# Mutating a minibinder against a Veillonellaceae amidase

The binder covers a surface made mostly of loops on an N-acetylmuramoyl-L-alanine amidase from Veillonellaceae. Nothing here is measured in a lab: both the structures and the effects of mutations are computed.

Target sequence, possibly one domain of the enzyme: MAIGSLAVLPSLVPTLVRAASNETIVSEPHIVPTNLKFTETLIPRKITNLIIVHHVGGTDRDVSAAEIHQWHLANGWAGIGYHFLIHKNGMIEQGRPLYAIGAHCYGYNQTSVGICSAGDFDISFPTKNQIDSASHLIAYLCQKYGLKPDSRTVLGHRDLNQTECPGQNYYSQLEALRKKTAYFL

Starting minibinder, 69 residues: VLRFPDDIHAFADAFEDKYLRYERRLPISRRRVDALFRIVRRGPPDSPAVRAARAFLEAQYEEMLRLSR

The predicted pose of the binder on its target:
């Protein structure tokens, strides 16, 4: 029996379905290119072990990556410090190129990706579309960098610096965001 | 003109963005920079220690601006 206990592979179809369902390929979400010009040479990020979520804060308006880029330039930065911006409708814009060290969380920029959502989440709530896009994007990044989405790898800005960012109404959803992200993986 | 006195987090991010490019040309180590930012963030506002740390960090930032020209 034995090997021969193929017991017949109780059917190849279920086995193949399980093999296929074990595949954890997360497709890249649609990311709108922005072609923003940076005023200094960007430095490649060698290691990525953190994903940090932010809000814009200070305004609840649905601002663009280009607007943030101009604000950061005016304050002496090389350009937008976040890698991604998620609009209130869930559209994801490219910020600082993903290969580069960001400028969004002092002391952690060299090893992290920064994801900003438009809004002031001390006043309003992230939209369902923003949460859906964030969870998809984070799952893609976790797959790309070999991370598990948990409280050690997916953090709010306030976990690492003394700030209210990403706003209490977003921060209170962070564990749900991690769980939603895990469904993609 | 820095608008950062009331927004230390924006200043810290701008500082780090430049420091990555110019650190080898400054007389101050990363460890010392980190310590000064801890003083500014955690210390009593307007205390002598916070004022001194802020002034030193601003001077280093101005030096980095000169180096970037």
């Amino acid at each position: 029996m034995a090997i021969g206990s193929l017991a017949v592979l109780p059917s190849l179809v279920p086995t193949l379905v399980r093999a296929a369902s074990n595949e954890t390929i997360v497709s890249e979400p649609h990311i709108v290119p922005t072609n923003l010009k940076f005023t200094e040479t960007l430095i490649p990020r060698k290691i990525t072990n953190l994903i940090i979520v932010h809000h814009v804060g200070g305004t609840d308006r649905d601002v663009s990556a280009a607007e943030i880029h101009q604000w950061h330039l005016a304050n002496g930065w090389a350009g937008i410090g976040y890698h991604f911006l998620i609009h209130k409708n869930g559209m994801i814009e490219q910020g600082r190129p993903l290969y580069a060290i960001g400028a969004h969380c002092y002391g952690y920029n060299q090893t992290s990706v920064g994801i900003c959502s438009a809004g002031d989440f001390d006043i309003s709530f992230p939209t369902k579309n923003q949460i859906d896009s964030a969870s998809h994007l984070i799952a893609y990044l976790c797959q790309k960098y070999g991370l598990k989405p948990d409280s050690r790898t997916v953090l709010g800005h306030r976990d690492l610096n003394q700030t209210e960012c990403p706003g209490q109404n977003y921060y209170s959803q962070l564990e749900a965001l991690r769980k939603k992200t895990a469904y993609f993986l | 003109v820095l608008r950062f006195p009331d927004d230390i987090h924006a200043f810290a991010d701008a500082f780090e963005d430049k420091y990555l490019r110019y650190e080898r040309r400054l007389p101050i180590s990363r460890r010392r920079v980190d310590a000064l930012f801890r003083i500014v963030r955690r210390g009593p506002p307007d205390s002598p220690a916070v004022r001194a740390a802020r002034a030193f960090l601003e001077a280093q930032y101005e030096e980095m601006l000169r180096l970037s020209r």

The binder's first helix lies across the target's Trp77 and the stretch from Ile101 to Gln110, while its second helix reaches the target's Tyr106. Each step mutates the baseline, the best design so far, and is compared with it.

## 1. A12F+D17Y+L20D

All three sites are in the binder's first helix. Ala12 rests on the target's Tyr106, and Leu20 on Ile101 and Gln110. Asp17 touches the target's Ala103, forms a salt bridge with Arg96 and hydrogen-bonds to the Ala78 backbone.

The modelled interaction gets weaker, no reliable pose emerges, and the baseline stays. Losing the salt bridge, adding bulk and putting a charge beside an isoleucine are all plausible causes.

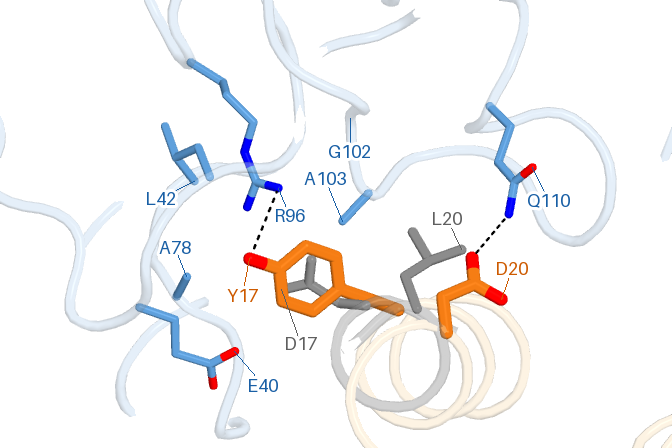
D17Y and L20D near the target's Ala78, Arg96, Ala103 and Gln110, with old side chains gray, new ones orange and target residues blue. Only one of the repeated predictions is pictured each time, with dashes for its possible hydrogen bonds; the text follows the consensus of the predictions, so the two can differ.

## 2. D13Q+D17Q+Y61W

The binder's Asp13, in the first helix, sits against the target's Trp77, Ala103 and His104 and hydrogen-bonds to the backbone of Cys105 and Tyr106. Asp17 pairs with the target's Arg96, and Tyr61, in the third helix, grazes Asn75 and Gly76.

Predicted affinity is lower, and the set is dropped. The binding mode is uncertain, but a neutral glutamine at 17 cannot keep the salt bridge, which may contribute.

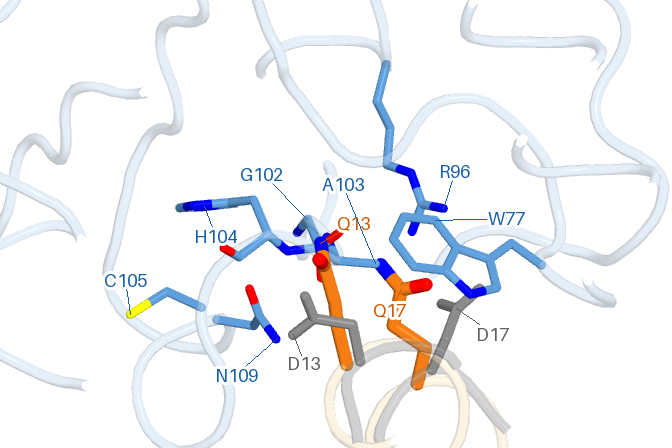
D13Q and D17Q laid onto the earlier pose, near the target's Trp77, Arg96, His104 and Cys105.

## 3. L20F+R30E

The binder's Leu20 contacts the target's Ile101 and Gln110. Arg30, in the second helix, only brushes the target's Tyr106, Gly107 and Gln110.

This pair is expected to hurt and is not kept. The variant cannot be placed with confidence, so a poorly fitting ring at 20 cannot be distinguished from an effect of reversing the charge at 30.

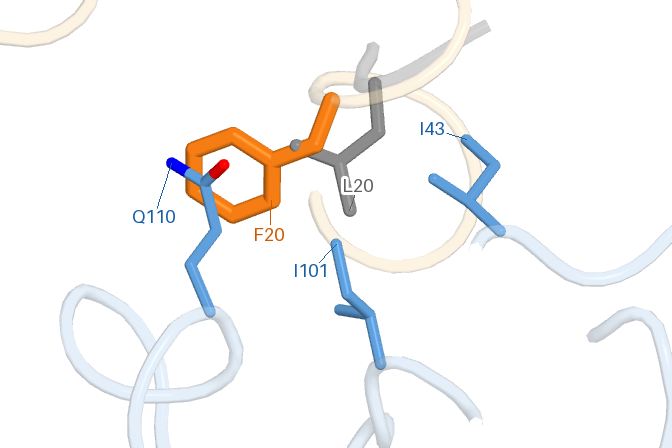
L20F beside the target's Ile43, Ile101 and Gln110.

## 4. D13E+A14L+R30M

The binder's Asp13 bonds to the backbone of the target's Cys105 and Tyr106, Ala14 lies on Trp77, and Arg30 skims the Tyr106 loop.

Predicted affinity is essentially unchanged, so the baseline stands. Glu13 keeps those backbone bonds and adds one to the target's Asn109. Leu14 covers the target's Gly76 and Trp77, Met30 meets Tyr106, and Arg21 reaches Ile43. Meanwhile the binder's Phe4, His9 and Phe37 lose their packing on Asn75, Thr163 and Tyr106, respectively, which may offset the gains.

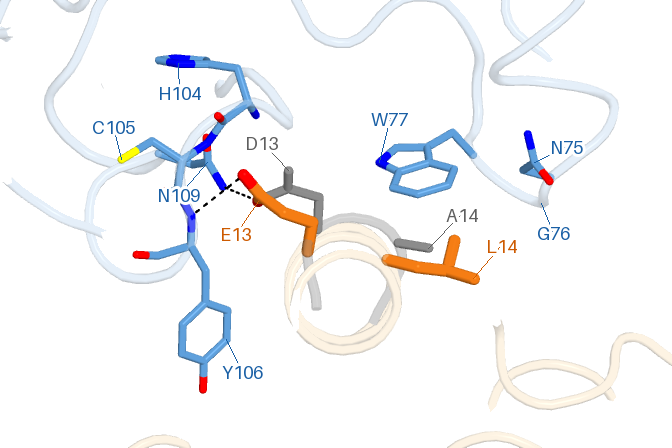
D13E and A14L near the target's Gly76, Trp77, Cys105, Tyr106 and Asn109.

## 5. H9S+D13Y+E16H

In the first helix, His9 touches the target's Gln162 and Thr163 and bonds to the Gln162 backbone, while Asp13 holds the backbone of Cys105 and Tyr106. Glu16 lies against the target's Tyr106 and hydrogen-bonds to Asn109 and the Gly107 backbone.

The predicted effect is negative, with no dependable pose, and the mutations are discarded. Rings at 13 and 16 probably struggle to reproduce these hydrogen bonds, though no single mutation can be blamed.

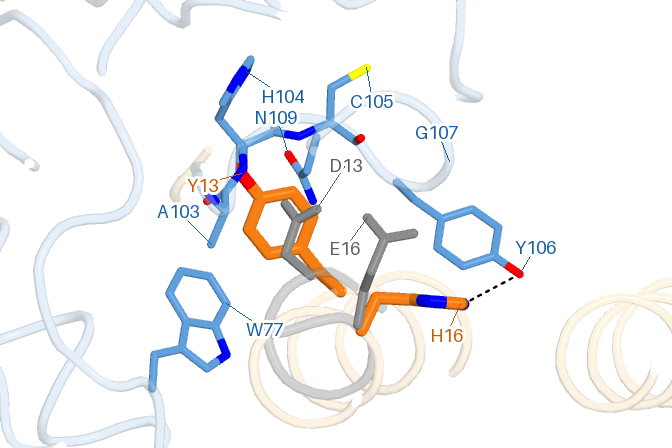
D13Y and E16H beside the target's Trp77, Cys105, Tyr106, Gly107 and Asn109.

## 6. A12W

The binder's Ala12 places its methyl group against the target's Tyr106.

With tryptophan there, the modelled interaction gets weaker, and alanine stays. No convincing complex is predicted. The likely reason is a lack of room for a large ring, which also fits the phenylalanine in step 1.

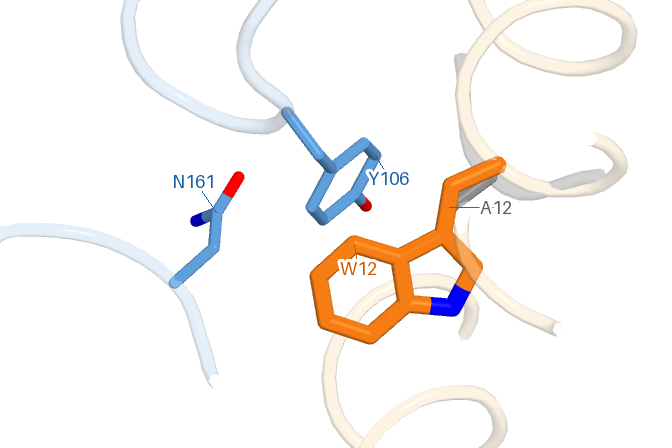
A12W near the target's Tyr106 and Asn161.

## 7. R21F

The binder's Arg21, in the first helix, forms a salt bridge with the target's Glu40 and bonds to the Thr41 backbone. It also sits near the like charge of the target's Arg96.

Predicted affinity is lower, and the mutation is set aside. The pose is unresolved; on this baseline, the lost polar contacts may outweigh any relief from repulsion.

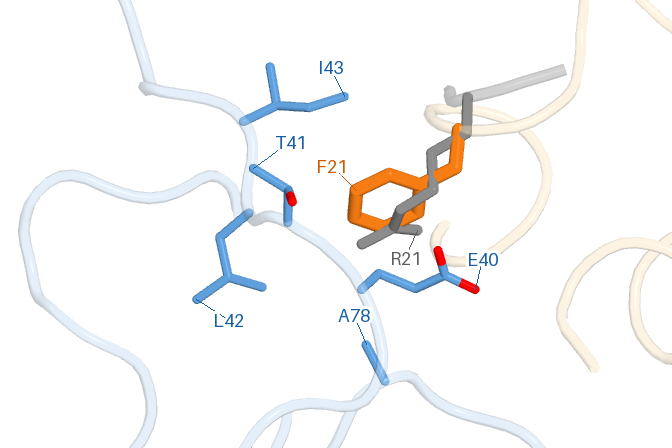
R21F among the target's Glu40, Thr41, Leu42, Ile43 and Ala78.

## 8. E16S+K18S+V33M

The binder's Glu16 bonds to the target's Gly107 and Asn109. Lys18, also in the first helix, pairs with the target's Glu40 and bonds to the Gly76 backbone. Val33, in the second helix, hardly reaches Tyr106.

The combination is expected to hurt, yields no trustworthy pose and is rejected. Serine is probably too short to replace either long, charged side chain.

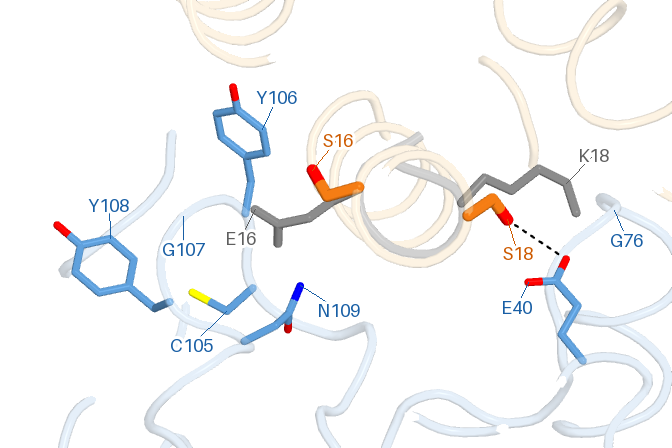
E16S and K18S near the target's Glu40, Gly76, Gly107 and Asn109.

## 9. A10E

The binder's Ala10, in the first helix, makes only glancing contact with the target's Trp77.

The predicted effect is about neutral, and the baseline is retained. The variant's placement is uncertain, so this is only tentative evidence that the position accepts an acid.

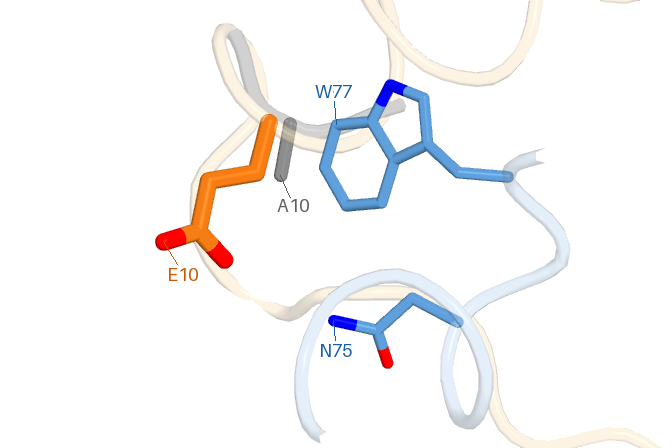
A10E near the target's Asn75 and Trp77.

## 10. P5G+H9D+D13N

The binder's Pro5, in the opening loop, has no persistent target contact. His9 touches the target's Gln162 and Thr163, and Asp13 bonds to the backbone of Cys105 and Tyr106.

The modelled interaction gets much stronger, and this variant becomes the baseline. Gly5 still makes no lasting contact, while Asp9 hydrogen-bonds to the target's His157. Asn13 keeps the earlier backbone bonds and adds bonds to the target's His104 backbone and Asn109. An amide can donate as well as accept hydrogen bonds, which may suit this exposed backbone, but the credit belongs to the set.

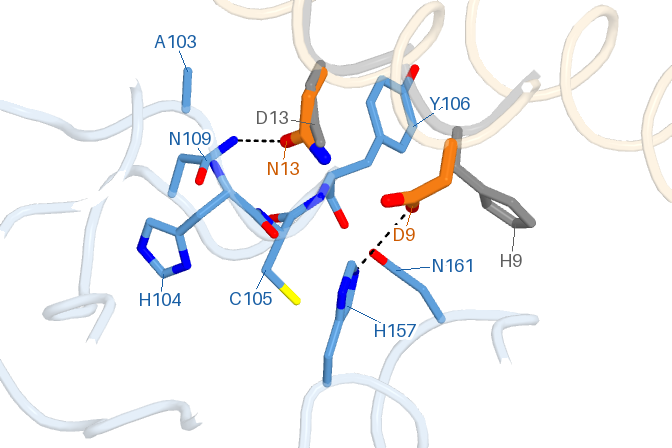
D13N and H9D near the target's His104, Cys105, Tyr106, Asn109 and His157.

## 11. A10L+K18E

The binder's Ala10 grazes the target's Trp77. Lys18 lies against the target's Glu40, forms a salt bridge with it and bonds to the Gly76 backbone.

Predicted affinity is far lower, with no settled pose, and neither mutation is kept. Repulsion between the new glutamate and the target's Glu40 is a likely cause, although the leucine may contribute.

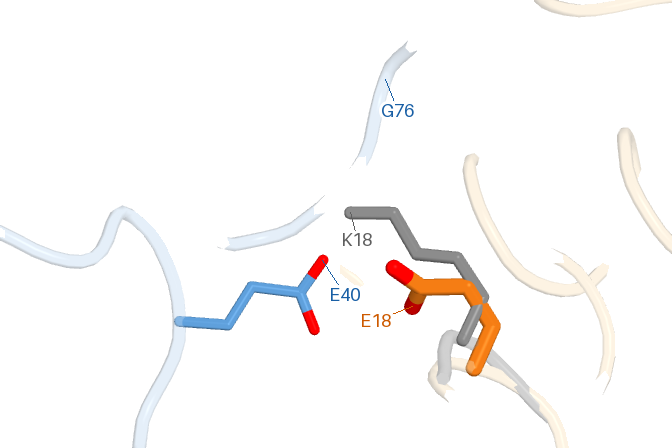
K18E beside the target's Glu40 and Gly76.

## 12. R3P+D9H+N13D

The binder's Arg3, in the opening loop, rests on the target's Asn75. Asp9 bonds to the target's His157, and Asn13 to Asn109 and the backbone from His104 to Tyr106. Positions 9 and 13 return here to their starting residues.

The predicted effect is strongly negative, and the baseline holds. No reliable pose is found. The result supports a role for Asp9, Asn13 or both in step 10, though the added proline clouds the comparison.

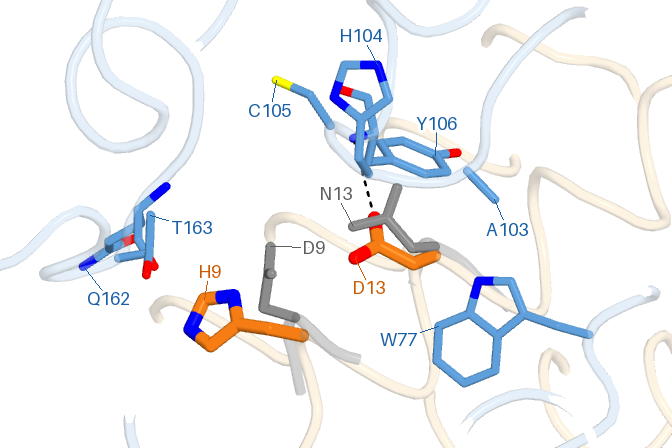
N13D and D9H near the target's Trp77, His104, Tyr106, Gln162 and Thr163.

## 13. R21F+Y61F

The binder's Arg21 still pairs with the target's Glu40 and bonds to the Thr41 backbone, close to Arg96. On this baseline, Tyr61 hydrogen-bonds to the backbone of the target's Asn75.

The pair is expected to help and is carried forward. Phe21 nestles against the target's Glu40, Leu42, Ile43 and Ala78, while Phe61 only brushes Asn75 and Gly76. The binder's Phe4 gains contact with Trp77, and Tyr22 with Glu40. Asn13 loses its Ala103 contact and Asn109 bond, and Lys18 its packing on Glu40.

A neutral ring plausibly suits this largely nonpolar patch and removes the repulsion from the target's Arg96. Yet R21F alone is unfavorable in step 7, so any benefit seems to depend on the step 10 mutations or on Y61F.

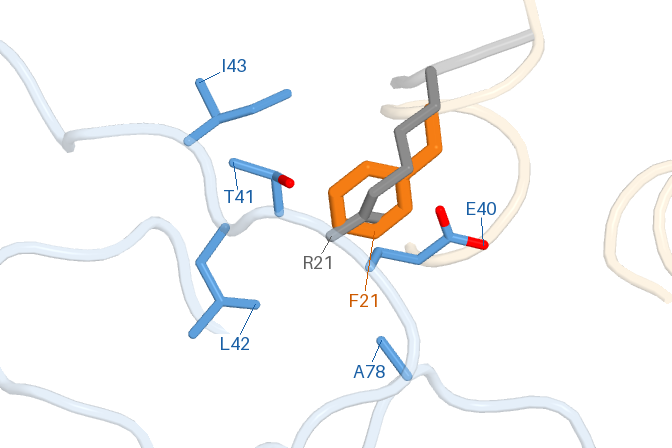
R21F against the target's Glu40, Thr41, Leu42, Ile43 and Ala78.

## 14. D34Y

The binder's Asp34, in the second helix, hydrogen-bonds to the target's Tyr106.

The modelled interaction gets much weaker, so aspartate stays. Tyr34 lies against the target's Tyr106 and Gly107 without that bond, and Asn13 regains its bond to Asn109. The added contacts apparently cannot replace a short acid accepting a hydrogen bond from the tyrosine hydroxyl.

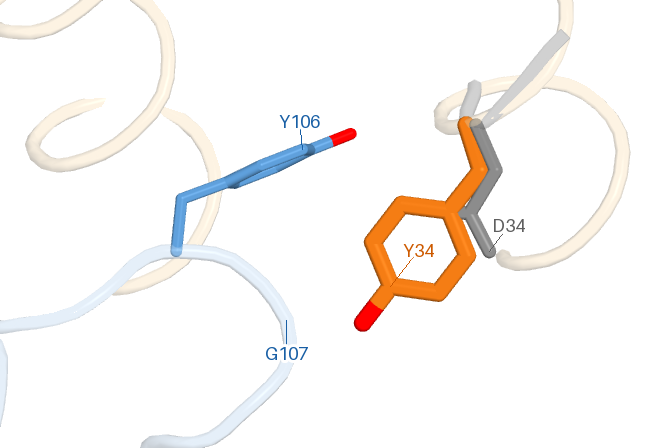
D34Y beside the target's Tyr106 and Gly107.

## 15. F56E

The binder's Phe56, in the third helix, has no lasting contact with the target.

Predicted affinity is higher, and the mutation joins the baseline. Glu56 makes no steady contact either, so the contacts do not explain the gain. An indirect effect through the binder's fold or overall charge is possible.

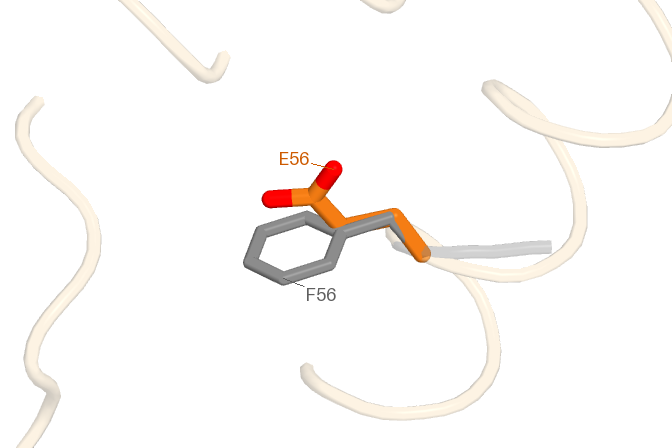
F56E, with no target residue close enough to be drawn.

## 16. A10E+R41E

The binder's Ala10 is at the edge of the target's Trp77, and Arg41, in the second helix, just reaches Gln162.

The modelled interaction stays about the same, and the pair is not adopted. Glu10 now rests on Trp77 and Glu41 on Gln162. Neither forms a hydrogen bond or salt bridge with the target, which may explain why closer contact adds little.

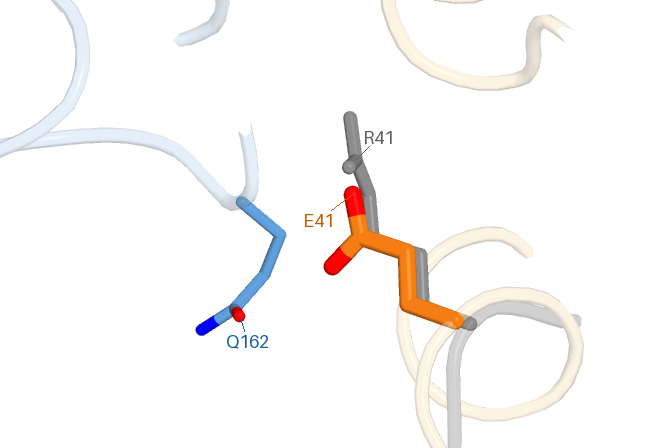
R41E beside the target's Gln162.

## 17. E16D

The binder's Glu16 touches the target's Tyr106 and bonds to Asn109 and the Gly107 backbone.

The predicted effect is negative, and glutamate is retained. Asp16 keeps the Tyr106 contact and the Asn109 bond but loses the bond to Gly107. Because the charge is unchanged, the shorter reach is the likely cause.

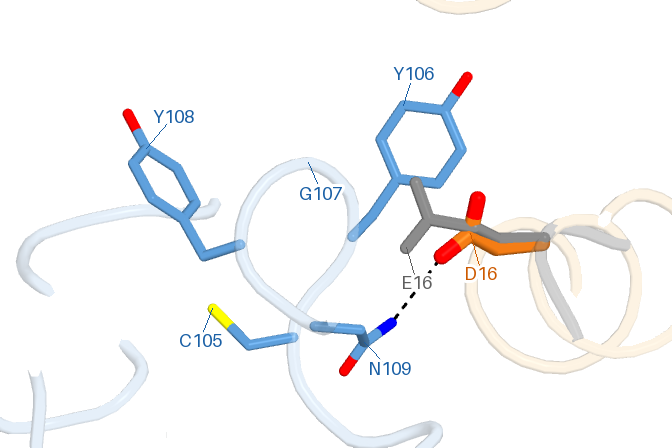
E16D near the target's Tyr106, Gly107 and Asn109.

## 18. A14S+E16R

The binder's Ala14 lies on the target's Trp77, and Glu16 bonds to Gly107 and Asn109.

These mutations are expected to hurt considerably and are dropped. The pose is uncertain, but arginine cannot accept hydrogen bonds as glutamate does. That fits the losses accompanying every other replacement at 16, though a polar serine against Trp77 may also play a part.

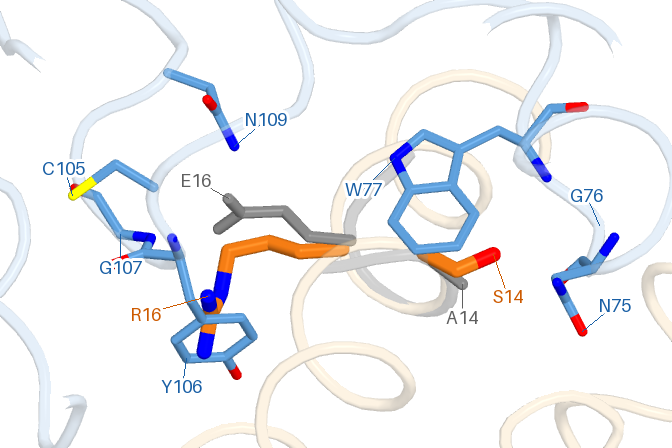
E16R and A14S laid onto the earlier pose, near the target's Trp77, Tyr106, Gly107 and Asn109.

## The final design

The best design is the baseline from step 15, carrying P5G+H9D+D13N+R21F+F56E+Y61F. Its predicted interaction is far stronger than that of the starting binder, and its interface is modelled with confidence.

Final sequence: VLRFGDDIDAFANAFEDKYLFYERRLPISRRRVDALFRIVRRGPPDSPAVRAARAELEAQFEEMLRLSR

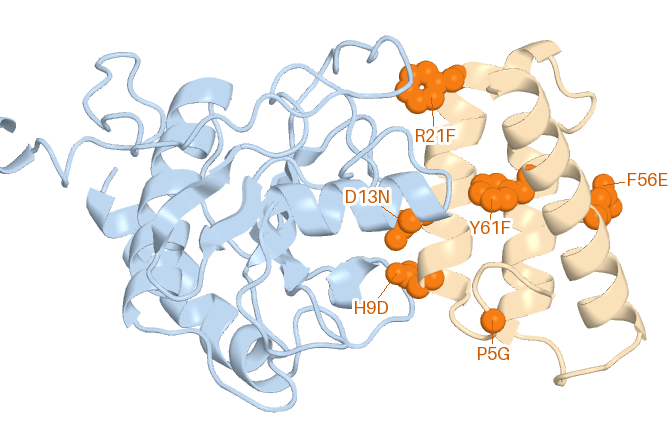
The whole final complex, with the target pale blue, the binder pale orange and side chains that differ from the start as orange spheres.

## What the target wants from a binder

The predictions favor a first helix that offers precisely placed polar groups to the target's loops. Binder position 13 does best as asparagine, bonding to the backbone of Cys105 and Tyr106. It arrives together with Gly5 and Asp9, although Asp9's bond to His157 does not persist in the final model. Position 16 needs the length and hydrogen-bond acceptors of glutamate to reach both Gly107 and Asn109. Asp17 and Lys18 complement the target's Arg96 and Glu40, though neither is tested alone.

Around these, the models favor a small residue at 12 and a hydrogen-bonding aspartate at 34, both facing the target's Tyr106, which the binder's Phe37 also touches. Phe4 and Ala14 cover the target's Trp77, and Leu20 meets Ile43 and Ile101. Phenylalanine at 21 suits the patch around Leu42 and Ile43, but is favored only alongside the other mutations. Glu56 is preferred despite lying outside the interface.

The predictions argue against large rings at 12 or 34 and against shortening Glu16. Less certainly, they disfavor removing or reversing the charges at 16, 17 and 18. Extra contact at peripheral positions such as 10 and 41 brings no predicted gain.